Interviewer: The target is a NadR/Ttd14 AAA domain-containing protein from a Planctomycetota bacterium, possibly just one domain of it: MDKKFIFDFAGSHCTGKTTLMKSVKKEILDLGYSCEIIESVTRDLVINKGFALYGKTDGLSQVMFSYFNYGSILACEAQVVLSTAFGVRPLAYSICAESVGSEVETMHWQYLRFFASKEFQNCRTVTWFYLPVTFTMEEDGIRVVDEPYRLKVDDTVNHIFDSIKHHHIYGSRRRMLDTAMEVIRRFLC

The starting design is a 64-residue minibinder: KINWKRVFEKILKIIESGANDDDAEEKVEKLLDEAEASADDDEDREFLRMLLRFLKFFLKYRRK

How does it sit?

Designer: Every structure and outcome here is a model's prediction, not an experimental result. The binder lays its first and third helices on a largely hydrophobic, helical surface. From the first, Trp4 and Phe8 meet target Phe68 and nearby residues. Along the third, Phe47, Met50, Phe54, Phe57, Phe58 and Tyr61 cover a stretch from target Tyr67 to Phe120. Binder Asp44 forms a salt bridge with target Lys49.

Interviewer: In the first step, is Glu9Leu + Phe57Leu predicted to weaken binding?

Designer: No, it looks unaffected. Leu9 touches target Leu60 just as the glutamate does. Leu57, also on the binder, keeps target Phe114 but loses Phe120 and Cys123, at no evident net cost. The starting design remains the running best.

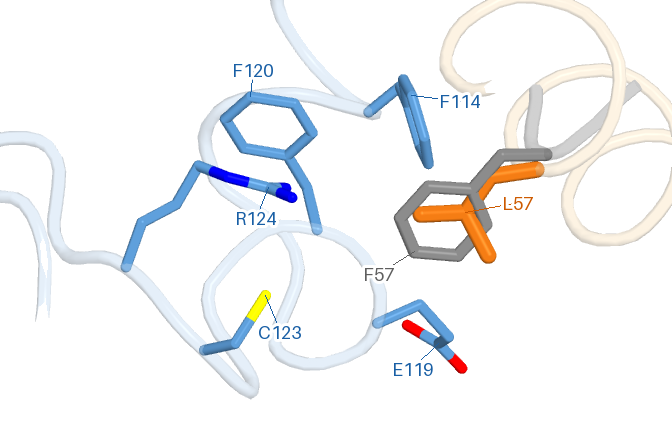
Phe57Leu near target Phe114, Phe120 and Cys123, with the old side chain gray, the new one orange and target residues blue. Here and below, any dashes link polar atoms that lie close in one sampled model; a bond that most other predictions lack is treated as absent in the text.

Interviewer: Does the Lys60Glu variant retain less predicted affinity?

Designer: No, it holds more, and becomes the running best. Neither side chain at this third-helix position makes a steady target contact, so contacts don't explain the gain. Reversing the charge may improve the overall electrostatics.

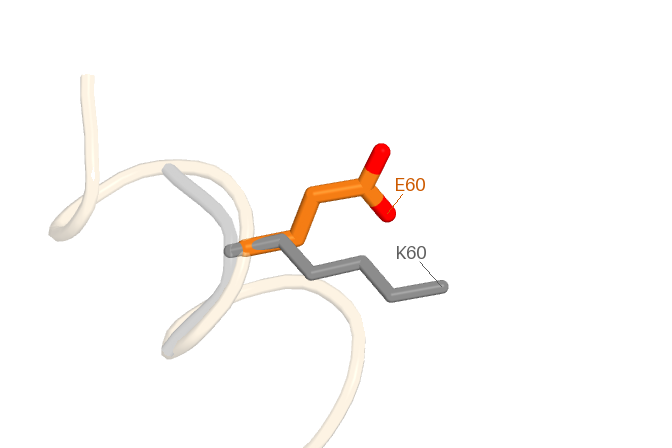
Lys60Glu, with no target residue close enough to draw.

Interviewer: Would Met50Tyr + Phe54Gly be preferred?

Designer: No, the running best is predicted to bind far better, and the variant finds no reliable placement. Met50 normally lies against target Gly71, Leu74 and Ala75, and Phe54 against Leu74, Tyr111, Phe114 and Phe115. Glycine could leave a hollow there, but the two substitutions can't be judged separately.

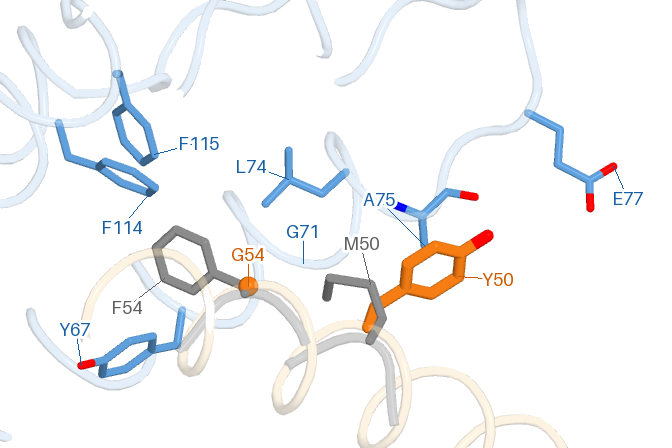
Phe54Gly and Met50Tyr laid onto the earlier pose, near target Gly71, Leu74, Ala75 and Phe114.

Interviewer: Does Leu55Phe weaken modelled binding?

Designer: Yes, it does. Leu55 rests on target Tyr67, whereas the ring only grazes Tyr67 and Tyr111. Other contacts appear, but binder Asp44 loses its salt bridge to target Lys49. The extra bulk seems to unsettle this particular arrangement.

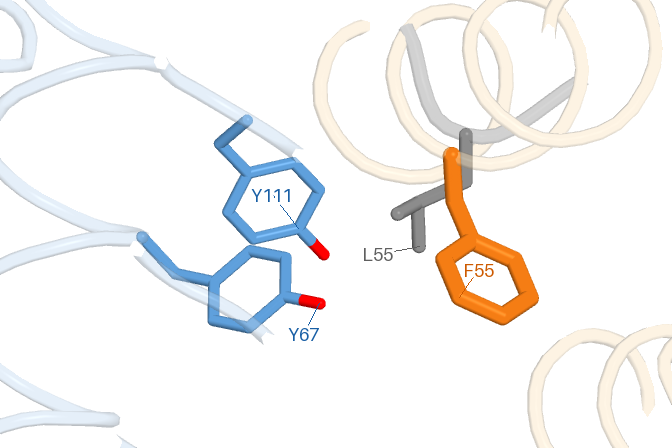
Leu55Phe beside target Tyr67 and Tyr111.

Interviewer: Is Phe47Tyr + Phe54Gly expected to retain less affinity?

Designer: Yes, far less, and its position on the target is uncertain. It adds a hydroxyl to the ring lying on target Tyr67, Phe68 and Gly71, and again strips away the Phe54 ring. Either could contribute.

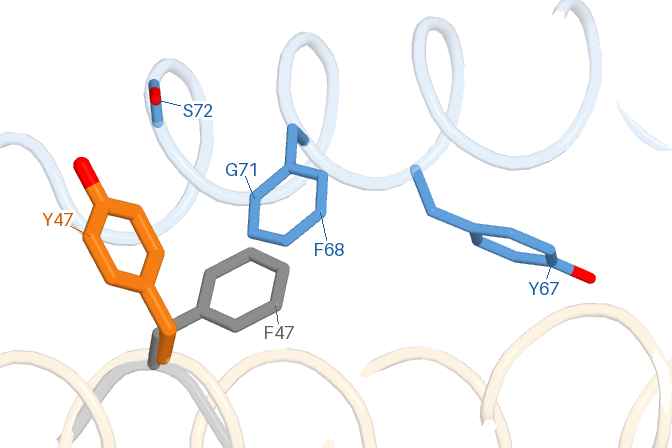
Phe47Tyr laid onto the earlier pose, near target Tyr67, Phe68 and Gly71.

Interviewer: Would the predictions prefer Trp4Phe + Phe47Tyr + Phe57Leu?

Designer: No, they favor the running best. Tyr47 does find a hydrogen bond to target Asp44, and lies against Leu45, Lys49 and Phe68. But the smaller Phe4 loses target Lys49, and Leu57 trades target Phe120 and Cys123 for Leu74. One attractive hydrogen bond doesn't guarantee a better design.

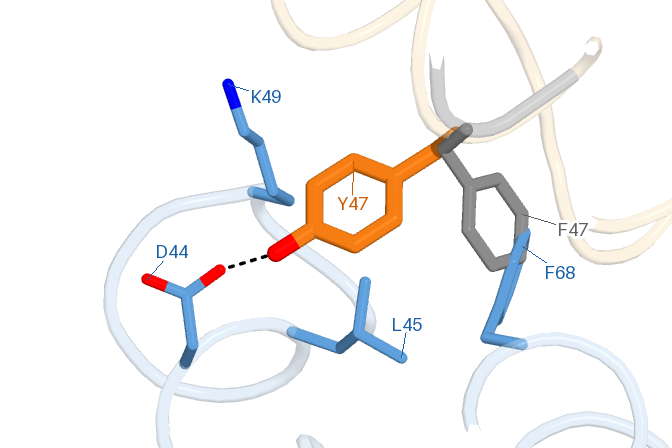
Phe47Tyr near target Asp44, Leu45, Lys49 and Phe68, with the old binder laid onto the new pose.

Interviewer: Does Glu9Leu + Phe47Tyr + Phe58Ala weaken binding?

Designer: Yes, severely in the prediction, which yields no dependable pose. Phe58 ordinarily meets target Gln110, Tyr111 and Phe114, and alanine's methyl could cover little of that surface. It is a plausible cause, though not an isolated one.

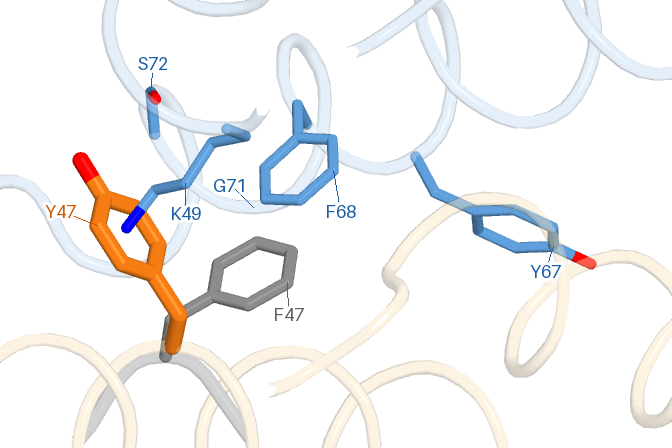
Phe47Tyr laid onto the earlier pose, near target Lys49, Tyr67 and Phe68.

Interviewer: Does Phe54Gly + Phe57Leu + Tyr61Met + Arg62Met retain less computed affinity?

Designer: Yes, much less, with no settled pose. The aromatic rings at binder positions 54, 57 and 61, all touching target Phe114, go at once, along with the arginine that hydrogen-bonds to target Gln110. That may be too much to give up together.

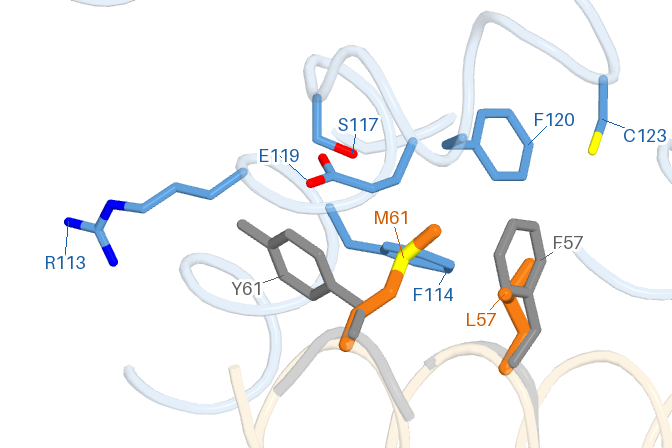
Tyr61Met and Phe57Leu laid onto the earlier pose, near target Phe114, Glu119 and Phe120.

Interviewer: Would Ile11Tyr + Glu16Arg + Phe47Ile + Tyr61Lys be preferred?

Designer: No, the running best is expected to bind far better, and this variant can't be placed with confidence. Binder positions 11 and 47 both adjoin target Tyr67, and both change shape. Lys61 puts a charge where a ring meets target Phe114. Arg16 might suit nearby target Glu103, but any benefit is hidden.

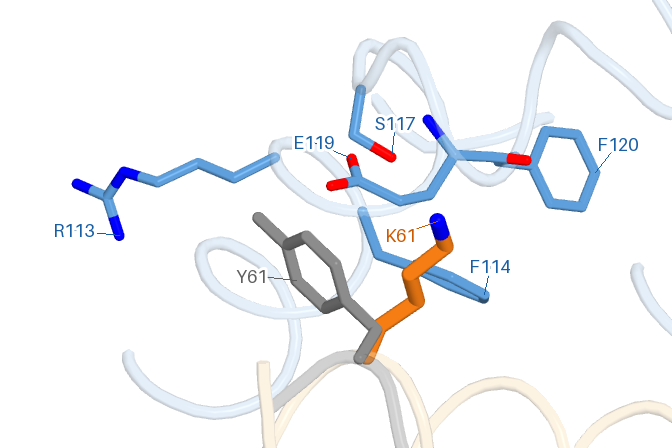
Tyr61Lys laid onto the earlier pose, near target Phe114, Ser117 and Glu119.

Interviewer: Is Met50Tyr + Leu55Phe predicted to weaken binding?

Designer: Yes, greatly, and no clear pose emerges. Both third-helix side chains become bulky rings, one facing target Gly71, Leu74 and Ala75, the other Tyr67. They may not fit among the binder's present side chains.

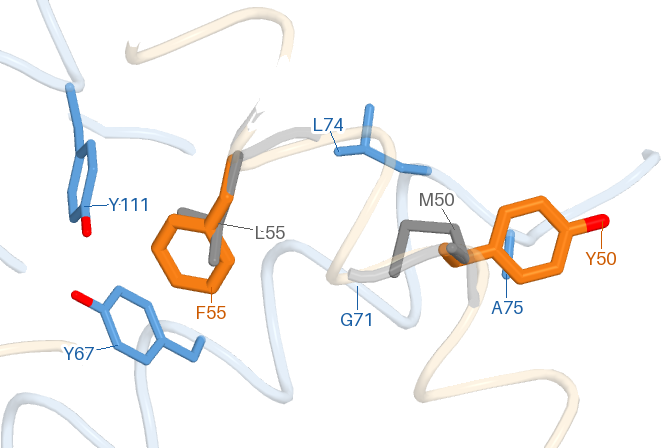
Met50Tyr and Leu55Phe near target Tyr67, Gly71, Leu74 and Ala75.

Interviewer: Does Leu12Phe + Phe47Leu + Phe58Leu retain less affinity?

Designer: Yes, far less is predicted, again without a trustworthy pose. Binder position 12 grows beside target Met107, while 47 and 58 lose their rings against target Phe68 and Tyr111 respectively. All stay hydrophobic, which suggests that shape matters too.

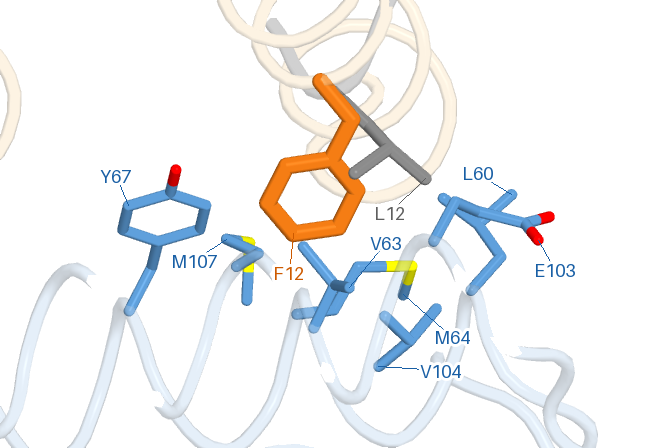
Leu12Phe laid onto the earlier pose, near target Val63, Tyr67 and Met107.

Interviewer: Would Phe54Gly alone be preferred?

Designer: No, modelled binding is far worse and the pose becomes uncertain. This isolates the substitution: the present design depends on Phe54. Presumably nothing else fills its place among target Leu74, Tyr111, Phe114 and Phe115, and glycine also tends to loosen a helix.

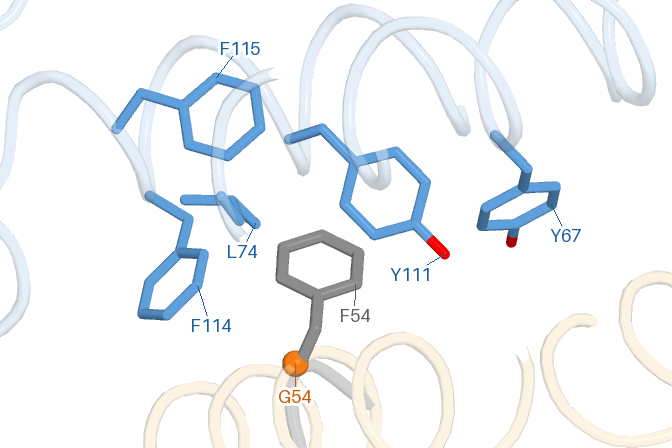
Phe54Gly laid onto the earlier pose, near target Leu74, Tyr111, Phe114 and Phe115.

Interviewer: Does Phe47Tyr + Met50Tyr + Phe57Leu + Tyr61Met weaken predicted binding?

Designer: No, it strengthens it, and this is the new running best. The pose shifts. Tyr47 hydrogen-bonds to target Asp44 and nestles against Val41, Leu45, Lys49 and Phe68. Tyr50 lies over target Gly71, Ser72 and Ala75, whose small size could leave room for a ring. Leu57 meets target Leu74 and Phe120, and Met61 meets target Phe114, Glu119 and Phe120, though binder Arg62 loses its hydrogen bond. Each substitution has appeared in a poorer variant, so the credit belongs to the combination.

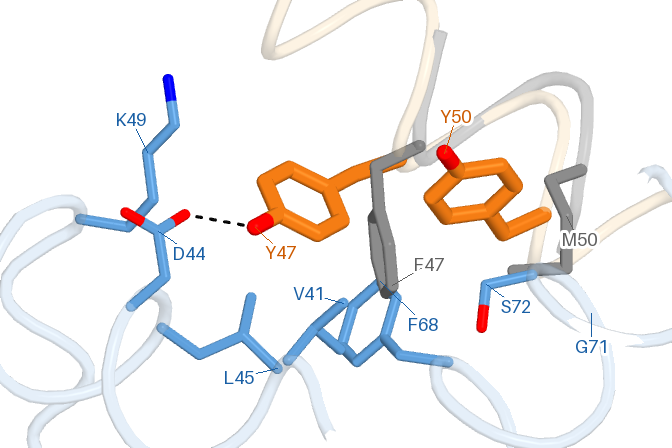
Phe47Tyr and Met50Tyr near target Asp44, Leu45, Phe68 and Gly71, with the old binder laid onto the new pose.

Interviewer: Is Glu43Ser + Lys64Gln expected to retain less affinity?

Designer: No, more, and both are carried forward. Binder Glu43 forms a salt bridge with target Lys49 but sits near the negative target Asp44. Neutral serine hydrogen-bonds to Lys49 without that repulsion, which may be the benefit. Neither residue at the binder's tail, position 64, makes a steady contact here, but its share can't be separated.

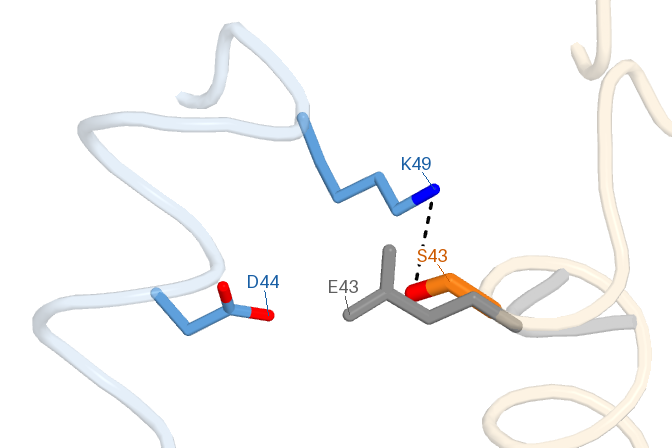
Glu43Ser beside target Asp44 and Lys49.

Interviewer: Would Trp4Phe be preferred?

Designer: No, the running best is predicted to bind far better. Phe4 still touches target Phe51 and Phe68 and even adds Lys49, so the contacts don't account for the drop. Tryptophan's broader ring may fill this spot more completely.

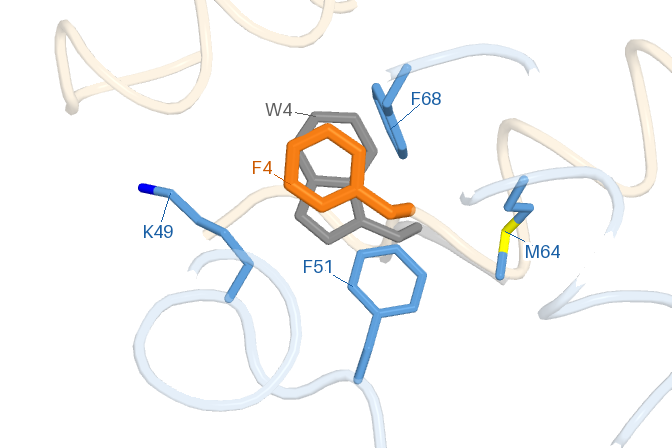
Trp4Phe near target Lys49, Phe51 and Phe68.

Interviewer: Does Trp4Phe + Tyr47Ser + Phe54Gly + Met61Arg weaken binding?

Designer: Yes, drastically by prediction, leaving no credible pose. Besides losing the tryptophan, it removes the rings facing target Leu45 and Tyr111, and places a charge by target Phe114 and Phe120. Any of these could hurt.

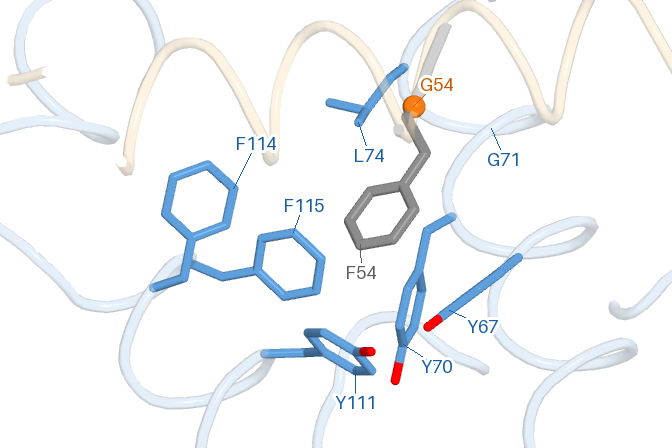
Phe54Gly laid onto the earlier pose, near target Tyr67, Tyr70, Leu74 and Tyr111.

Interviewer: Does Arg53His + Phe54Gly + Leu55Phe retain less predicted affinity?

Designer: No, it holds more, and becomes the running best. Gly54 merely brushes target Tyr67 and Gly71, but His53 adds Gly71 to the arginine's contacts with target Leu74 and Ala75, and Phe55 rests on Tyr67. Binder Arg49 gains a hydrogen bond to the backbone of target Ala75, while binder Asp41 loses a salt bridge to target Lys49. Phe54Gly and Leu55Phe each hurt alone in an earlier design. Here, removing one ring may let the helix settle so that the flanking rings fit.

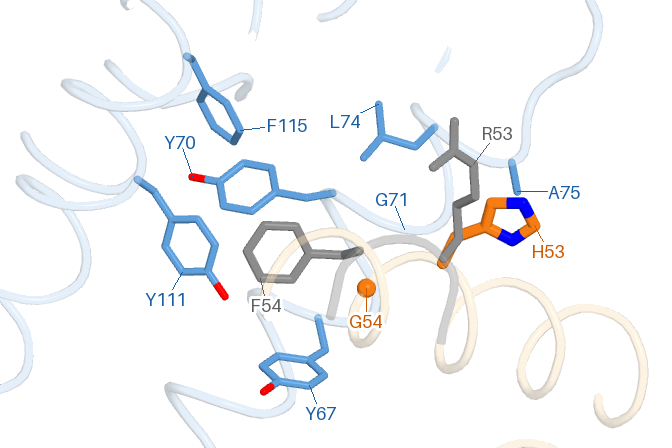
Phe54Gly and Arg53His near target Tyr67, Gly71, Leu74 and Ala75.

Interviewer: Would Asp44Asn + Tyr50Phe + Leu51Ala + Phe58Trp be preferred?

Designer: No, computed binding is far poorer, with no reliable placement. The binder gives up the charge that pairs with target Lys49, the hydroxyl of Tyr50, and most of the leucine lying on target Tyr67 and Phe68. It also enlarges a ring beside Tyr67. The blame can't be divided.

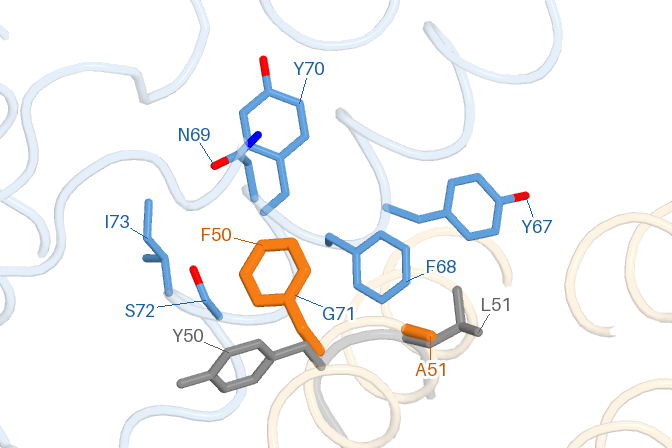
Tyr50Phe and Leu51Ala laid onto the earlier pose, near target Tyr67, Phe68, Gly71 and Ser72.

Interviewer: Which design is best overall?

Designer: The one combining Glu43Ser + Phe47Tyr + Met50Tyr + Arg53His + Phe54Gly + Leu55Phe + Phe57Leu + Lys60Glu + Tyr61Met + Lys64Gln. It is predicted to bind far better than the start, with a confidently modelled interface: KINWKRVFEKILKIIESGANDDDAEEKVEKLLDEAEASADDDSDREYLRYLLHGFKLFLEMRRQ

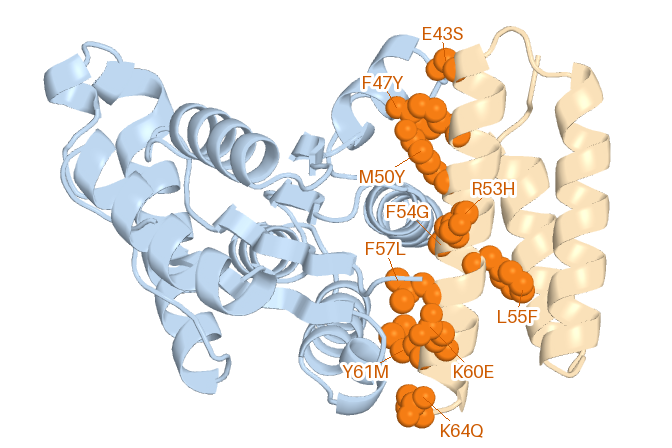
The final complex, with the target pale blue, the binder pale orange and side chains that differ from the start as orange spheres.

Interviewer: What does this target want from a binder?

Designer: The predictions favor broad hydrophobic coverage around target Tyr67 and Phe68, supplied by binder Trp4, Phe8, Leu51, Phe55 and Phe58. They favor tyrosine at binder position 47, pairing its hydroxyl with target Asp44, and flat rings at 50 and 53 over target Gly71 and Ala75.

They also favor a nonpolar side chain against target Leu74, Tyr111, Phe114 and Phe115. Binder Phe54 serves at the start. In the final design Leu57 covers that patch, with Met61 alongside, which may be why Gly54 is tolerated.

At the edges, the favored design has binder Asp44 and a neutral Ser43 engaging target Lys49, and binder Glu60 now forming a salt bridge with target Arg124.

The predictions argue against shrinking Trp4, removing Phe54 without compensating changes nearby, or enlarging Leu55 on its own. More tentatively, since these come only in combinations, they discourage non-aromatic residues at binder positions 47 and 58, a positive charge at 61, and an acidic side chain beside target Asp44.